# Mutating a minibinder against COX assembly mitochondrial protein

The target is COX assembly mitochondrial protein from Exobasidiomycetes.

Target sequence: MSSAYQSQSQSQSQYALSNRESDELNKKVKAEALVKCDAVVREFADCASGRTVSVAWACRDLHKQMQNCLRPHTGGEALERARMQYLAEKRAPR

Starting binder: SEERRKFYKLLRILRERDPDAADMAEAFLKRPGISPSVALKFLIASLLGGEEPDAEEIIREVLA

Modelled complex:
């Protein structure tokens, strides 16, 4: 009774992502996060125009707002959702 | 471009200190509508936000 559920264990073992696939998903998740946070990304871009090192001080609040917007879209939960979606697509050949 | 060259010089430094932030900065550079100049400034802000004491000096040397 206690050890009959091998399909879950075997499925995860057989369909674990390669390092290459994990790297590609990480890049995709970050690119999508920038799309989702486009409004604050553009505000930062406008603030950064015409500045160099002073961008770290003058645009500090916008940089922080951008990081706060990006964090939920690039965190472990977002990456795990992307991983699950990728694996689901991979398992649906037809 | 000169901004793109400066970006990759600083990116190498950021990657050693915070690989996730470096990946984010690279995604920023590759986003349509973002110039290499803006991406460089995002990277600068990320380096200075890391509280590393030599970051300002390194940035000035690369930007020179």
């Amino acid at each position: 009774m206690s050890s009959a559920y091998q399909s879950q264990s075997q499925s995860q073992s057989q369909y674990a992502l390669s390092n290459r696939e994990s790297d590609e998903l990480n890049k995709k998740v970050k690119a999508e996060a920038l799309v989702k946070c486009d409004a604050v990304v553009r505000e930062f871009a406008d603030c950064a125009s015409g500045r160099t090192v002073s961008v770290a001080w003058a645009c500090r609040d916008l940089h922080k707002q951008m990081q706060n917007c990006l964090r939920p879209h690039t965190g472990g939960e977002a990456l795990e959702r992307a991983r699950m979606q990728y694996l689901a697509e991979k398992r649906a050949p037809r | 471009s000169e901004e793109r060259r400066k970006f990759y010089k600083l990116l190498r430094i950021l990657r050693e200190r915070d690989p996730d932030a470096a990946d984010m900065a690279e995604a920023f550079l590759k986003r349509p509508g973002i110039s290499p100049s803006v991406a460089l400034k995002f990277l600068i802000a990320s380096l200075l936000g890391g509280e590393e004491p030599d970051a300002e000096e390194i940035i000035r040397e690369v930007l020179a």

All structures and outcomes here are computed predictions, and none has been confirmed by experiment.

## Design 1

Q: Could you tell me whether the binder mutations p.Met24Ser and p.Lys41Asp improve predicted affinity?

A: No, predicted affinity drops sharply against the parent, meaning the best design so far. In the parent, binder Met24 nestles against target Lys30, Leu34, Leu70 and Thr74, and binder Lys41 hydrogen-bonds to the target backbone at Ala48 and Arg51. The mutant cannot be placed reliably, so lost hydrophobic contact is only a possible cause.

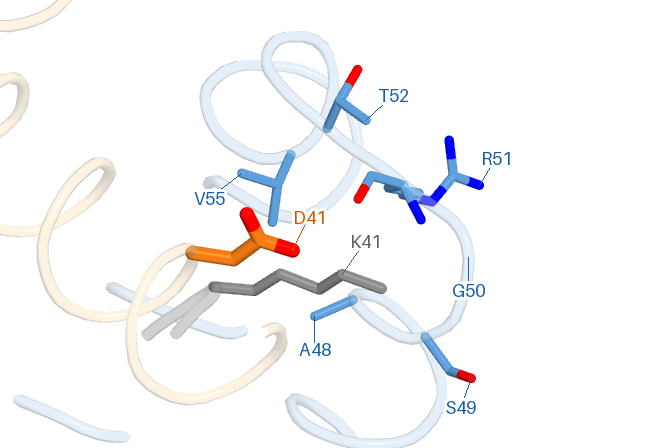
The p.Lys41Asp site, with the old side chain gray, the new one orange and target residues, including Ala48, Arg51 and Val55, blue. In every panel, a dashed line is a polar contact in that particular model; the text goes by what most predictions agree on, which may be fewer bonds.

## Design 2

Q: Is predicted binding lost with p.Asp20Pro and p.Lys41Tyr?

A: Yes, predicted binding declines steeply. The tyrosine keeps a hydrogen bond to the backbone of target Arg51, but proline gives up the salt bridge to target Lys30, and binder Asp23 loses its hydrogen bond to target Asn26. The missing charge pair may matter, though neither mutation is tested alone.

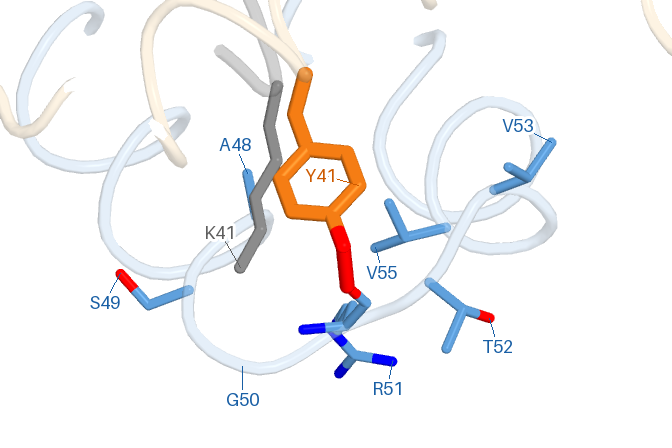
Binder p.Lys41Tyr beside target Ala48, Arg51, Thr52 and Val55.

## Design 3

Q: Should p.Ala27Gln with p.Lys41Gly be avoided?

A: No, the pair boosts predicted binding and is carried forward. Binder Gln27, in helix 2, keeps contact with target Lys30 and also reaches target Lys27. Binder Gly41, in helix 3, surrenders lysine's hydrogen bonds and only grazes target Phe44 and Val55. The gain could come from glutamine's reach, the room glycine leaves, or both.

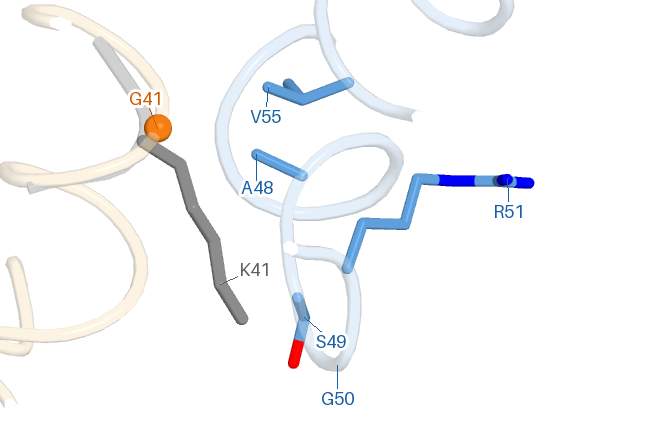
Binder p.Lys41Gly beside target Ala48, Arg51 and Val55.

## Design 4

Q: May I ask whether p.Asp20Leu and p.Ile44His reduce the binder's modelled hold?

A: Yes, the modelled hold is greatly reduced. Leucine touches target Lys30 but cannot pair with its charge. Binder Asp23 takes over that salt bridge and releases target Asn26. The histidine adds a hydrogen bond to the backbone of target Thr52, which does not rescue the design.

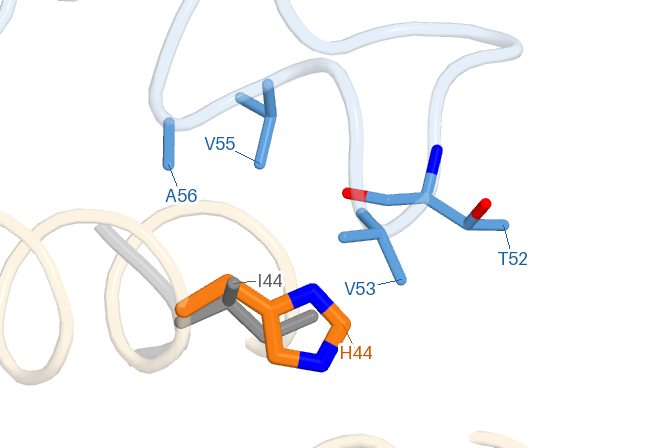
Binder p.Ile44His beside target Thr52, Val53 and Val55.

## Design 5

Q: Do p.Asp23Asn and p.Ala45His improve computed affinity?

A: No, computed affinity drops. Asparagine preserves the aspartate's contacts. Where alanine meets only target His63, histidine also reaches target Phe44, Ala56, Arg60 and the Val55 backbone. However, binder Ser46 loses its hydrogen bond to target His63, suggesting that the ring crowds this spot.

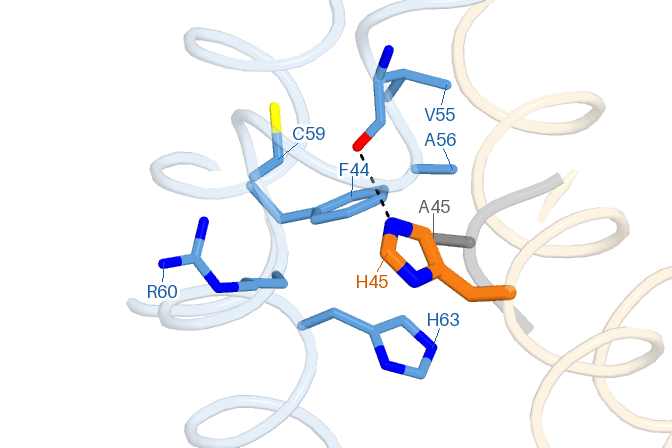
Binder p.Ala45His beside target Phe44, Arg60 and His63.

## Design 6

Q: Is modelled binding lost with p.Gln27Asp and p.Phe28Met?

A: Yes, modelled binding declines greatly. Binder Phe28 spans a hydrophobic patch of target Leu34, Val41, Phe44 and Met66, and methionine retains only the last. The short aspartate also loses target Lys27. Removing the broad aromatic ring is a plausible cause, but both mutations thin the interface.

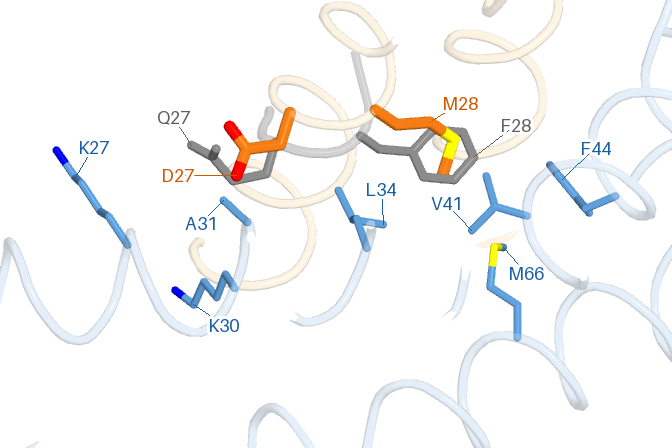
Binder p.Phe28Met and p.Gln27Asp beside target Lys27, Leu34, Phe44 and Met66.

## Design 7

Q: Should p.Asp23Glu, p.Ile44Phe and p.Ile59Met be avoided?

A: Not necessarily; together they are predicted to be neutral, and the parent stays. Glutamate trades the hydrogen bond to target Asn26 for contact with target Lys27. Phenylalanine extends from target Val55 to Thr52 and Val53, and methionine settles against target Val53. This edge seems to tolerate bulk without rewarding it.

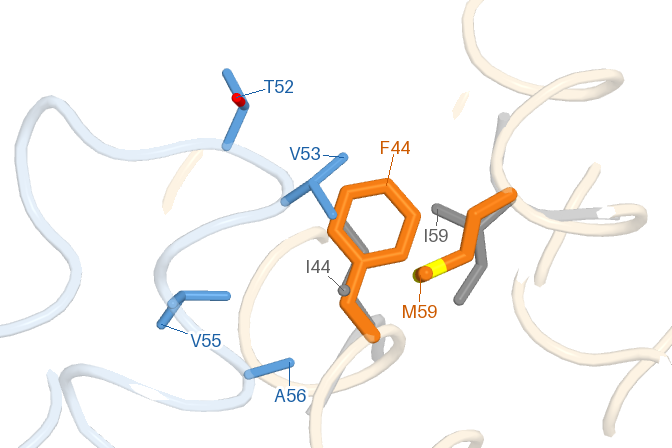
Binder p.Ile44Phe and p.Ile59Met beside target Thr52, Val53 and Val55.

## Design 8

Q: Do p.Phe28Trp and p.Leu63Met loosen the predicted hold on the target?

A: Yes, the predicted hold is far weaker. Tryptophan meets the same target residues as phenylalanine, and methionine gains target Thr52, so the contacts do not explain the drop. The larger ring may simply fit less comfortably.

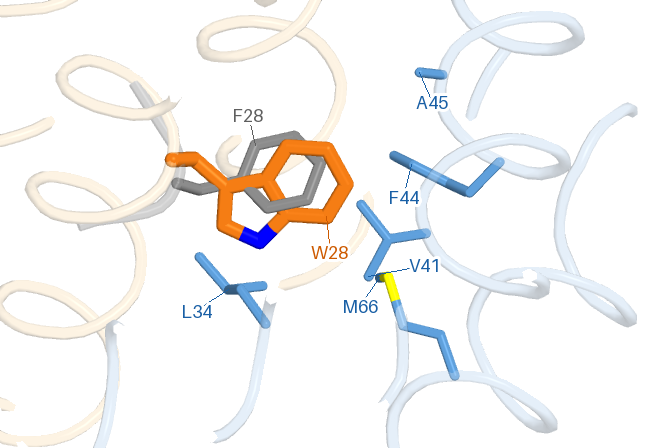
Binder p.Phe28Trp beside target Leu34, Val41, Phe44 and Met66.

## Design 9

Q: Could you say whether p.Gly41Tyr and p.Ile44Gln improve expected affinity?

A: No, expected affinity is about steady, and the parent stays. Tyrosine fills the space beside target Phe44 and Ala48 and hydrogen-bonds to the target backbone at Val55 and Ala56. Binder position 44 shifts from target Val55 to Val53. The effects may cancel, or both may be small.

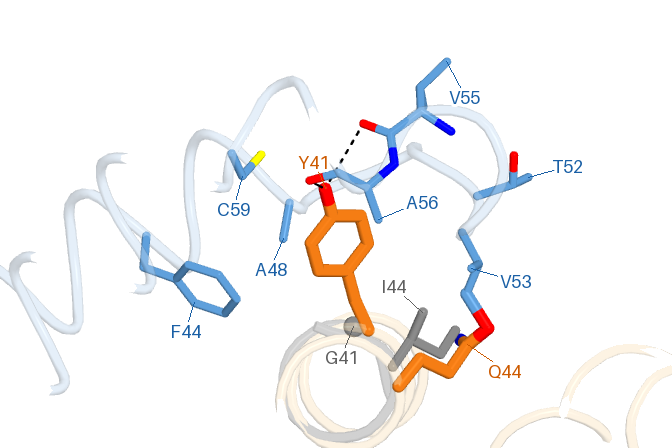
Binder p.Gly41Tyr and p.Ile44Gln beside target Phe44, Val53, Val55 and Ala56.

## Design 10

Q: Is computed binding lost with p.Arg31Met and p.Ser46Thr?

A: No, computed binding is gained, and both mutations join the parent. Binder loop residue 31 gives up target Val35 and a salt bridge with target Asp38 to lie against target Leu34 and Val41. Threonine preserves the hydrogen bond to target His63. Covering the hydrophobic patch may be worth more than this charge pair, although threonine could also contribute.

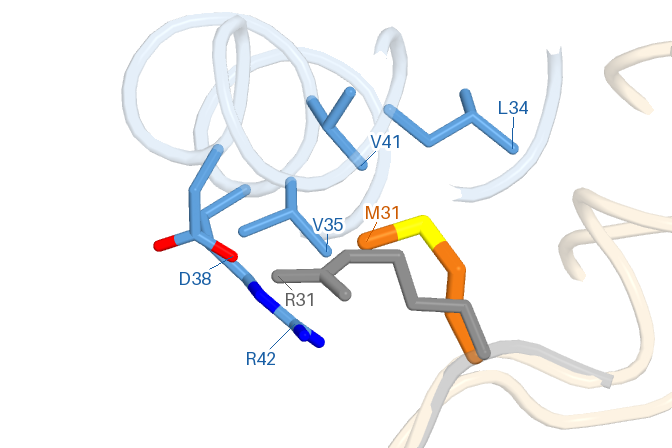
Binder p.Arg31Met beside target Leu34, Asp38 and Val41.

## Design 11

Q: Should p.Pro36Ala with p.Ala45Ser be avoided?

A: Not necessarily; the pair is neutral in the prediction and is not kept. Binder position 36 has no lasting contact with the target in either form. Serine meets target His63 as alanine does, and is presumably small enough to fit.

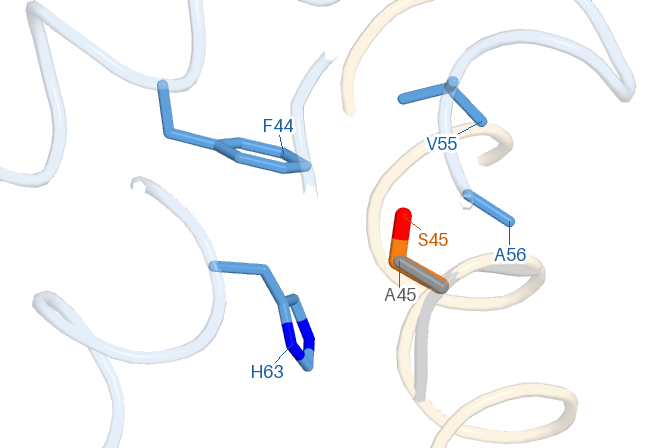
Binder p.Ala45Ser beside target Phe44 and His63.

## Design 12

Q: If I may ask, do p.Ile34Gln, p.Phe42Leu and p.Ile44Thr reduce the modelled hold?

A: Yes, the modelled hold is reduced. Leucine keeps target Phe44 but misses target His63 and Met66, while threonine still meets target Val55. Glutamine loses isoleucine's light contacts, and the backbone hydrogen bond from binder Pro32 to target Arg42 disappears. Either the missing ring or a disturbed loop could be responsible.

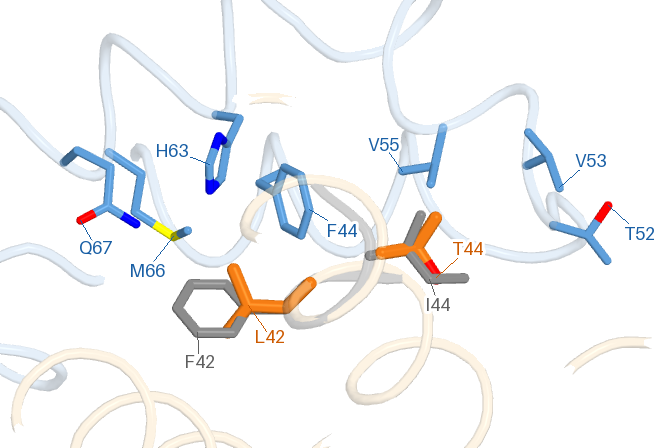
Binder p.Phe42Leu and p.Ile44Thr beside target Phe44, Val55, His63 and Met66.

## Design 13

Q: Do p.Ala45Ser and p.Arg60Tyr improve predicted affinity?

A: No, predicted affinity is roughly steady, and the parent stays. Serine adds contact with target Phe44. In binder helix 4, tyrosine reaches target Val53, where arginine has no stable partner. These additions bring no clear net gain.

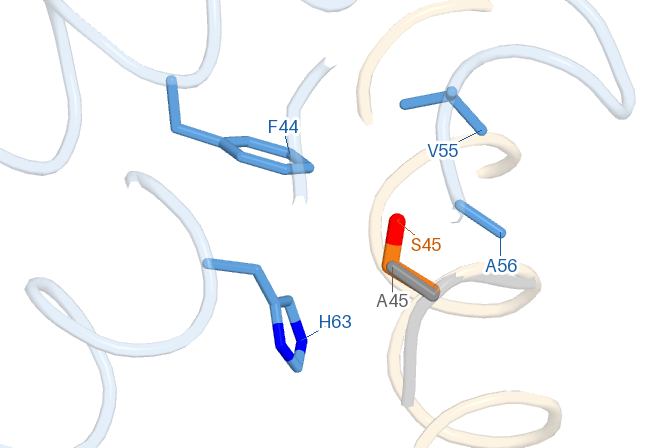
Binder p.Ala45Ser beside target Phe44, Val55, Ala56 and His63.

## Design 14

Q: Is expected binding lost with p.Asp20Glu and p.Val38Phe?

A: Yes, expected binding declines sharply, and no dependable arrangement of the complex emerges. In the parent, binder Val38 sits against the small target residues Ala45, Ala48 and Ser49, where a ring may not fit. Glutamate keeps its charge, but its extra length could upset the salt bridge to target Lys30.

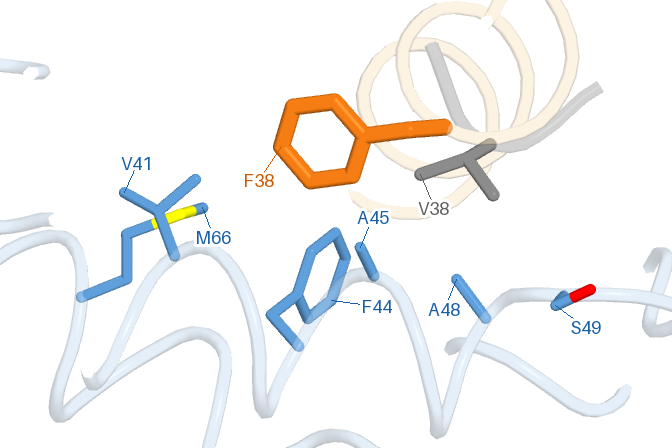
Binder p.Val38Phe beside target Ala45, Ala48 and Ser49.

## Design 15

Q: Should p.Ile34Lys, p.Ile44Val and p.Ile59Gln be avoided?

A: As a set, yes; predicted binding drops. Lysine meets target Ala45, valine keeps target Val55 and glutamine rests on target Val53. Yet binder Pro32 again loses its bond to target Arg42, and binder Val38 leaves target Ser49. Losses around the loop may outweigh the gains elsewhere.

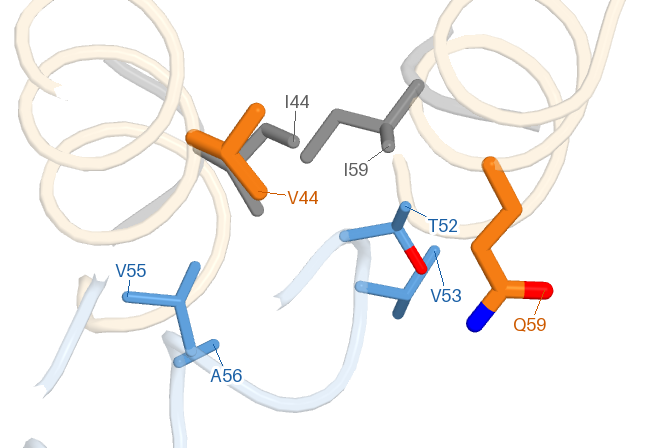
Binder p.Ile44Val and p.Ile59Gln beside target Val53 and Val55.

## Design 16

Q: Do p.Met31Arg, p.Gly41Ala and p.Phe42Tyr weaken the computed hold?

A: No, the computed hold is essentially unaffected, and the parent stays. Arginine restores the salt bridge to target Asp38, alanine meets target Val55, and tyrosine keeps all of phenylalanine's partners. Methionine at binder position 31 thus appears replaceable, at least in this combination.

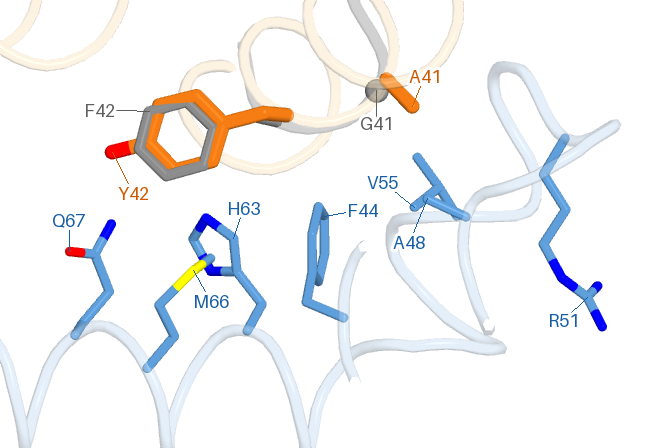
Binder p.Phe42Tyr and p.Gly41Ala beside target Phe44, Val55, His63 and Met66.

## Design 17

Q: Could you tell me whether p.Leu43Val, p.Leu48Met and p.Arg60Tyr improve modelled affinity?

A: Yes, modelled affinity improves, and all three are carried forward. Tyrosine gains target Val53, methionine meets target Ala56 as leucine does, and binder position 43 stays off the interface. Binder Phe42 loses target His63. Since the same tyrosine appears in the neutral design 13, the contacts leave the gain unclear; subtler changes in fit may contribute.

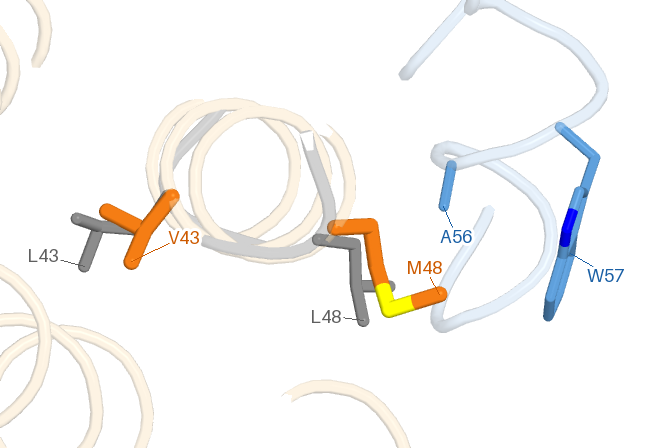
Binder p.Leu48Met and p.Leu43Val with target Ala56 and Trp57.

## Design 18

Q: Is predicted binding lost with p.Ile34Ser and p.Gly41Leu?

A: Yes, predicted binding declines greatly. Leucine gains target Ala48 and Thr52, but serine makes no lasting contact. As in design 15, binder Pro32 parts from target Arg42 and binder Val38 from target Ser49. Binder Ile34 may support the loop despite only brushing the target, and leucine's bulk could add strain.

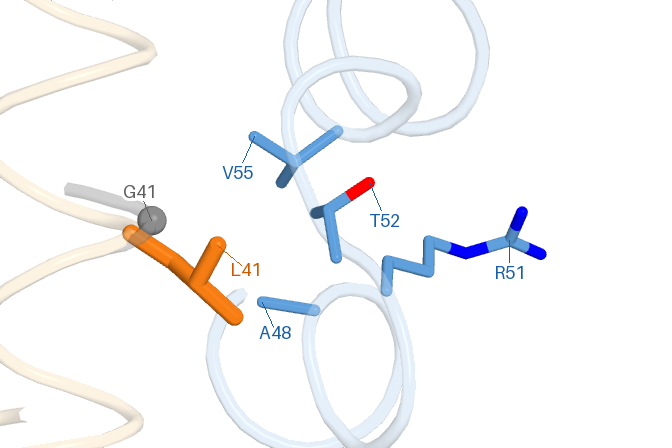
Binder p.Gly41Leu beside target Ala48, Thr52 and Val55.

## Design 19

Q: Should p.Met31Asn with p.Gly41Trp be avoided?

A: Yes, computed binding drops steeply. The short, polar asparagine loses target Val41 and only skims target Leu34. Tryptophan lies against target Phe44, Ala48, Arg51 and Val55, but binder Phe28 exchanges target Val41 and Phe44 for Met66, and the loop's bond to target Arg42 breaks. The pair seems to shift the binder on the hydrophobic patch.

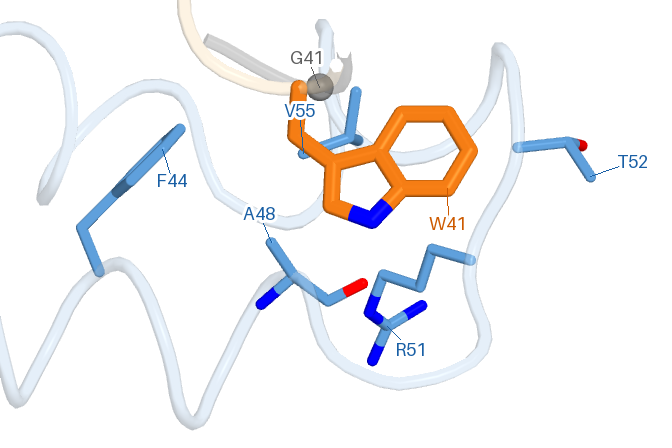
Binder p.Gly41Trp beside target Phe44, Ala48, Arg51 and Val55.

## What the predictions favor

Design 17 is the best overall and is predicted to bind far better than the starting binder. It carries p.Ala27Gln, p.Arg31Met, p.Lys41Gly, p.Leu43Val, p.Ser46Thr, p.Leu48Met and p.Arg60Tyr.

Final binder: SEERRKFYKLLRILRERDPDAADMAEQFLKMPGISPSVALGFVIATLMGGEEPDAEEIIYEVLA

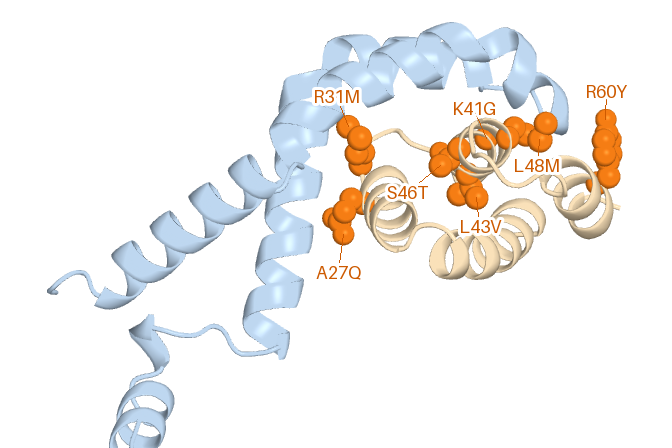
The final complex, with the target pale blue, the binder pale orange and side chains that differ from the start as orange spheres.

Because mutations always come in groups, preferences at single positions are inferences. The predictions favor a hydrophobic center, with binder Met24, Phe28 and Met31 around target Leu34 and Val41, and an aromatic ring at binder position 42 against target Phe44 and Met66. Binder Ile44, Met48 and Tyr60 extend this cover to target Val55, Ala56 and Val53.

Polar contacts frame that center. Binder Asp20 pairs with target Lys30, binder Gln27 lies along target Lys27 and Lys30, and a hydroxyl at binder position 46 bonds to target His63. The backbone of binder Pro32 bonds to target Arg42, a link lost whenever binder Ile34 is replaced.

Small side chains look safest along the close-fitting face of binder helix 3: valine at 38, glycine or alanine at 41, and alanine or serine at 45, although tyrosine at 41 is tolerated in one combination. The predictions disfavor designs that replace binder Asp20, Met24, Phe28 or Ile34, or put a ring at binder position 38 or 45, even when new contacts appear.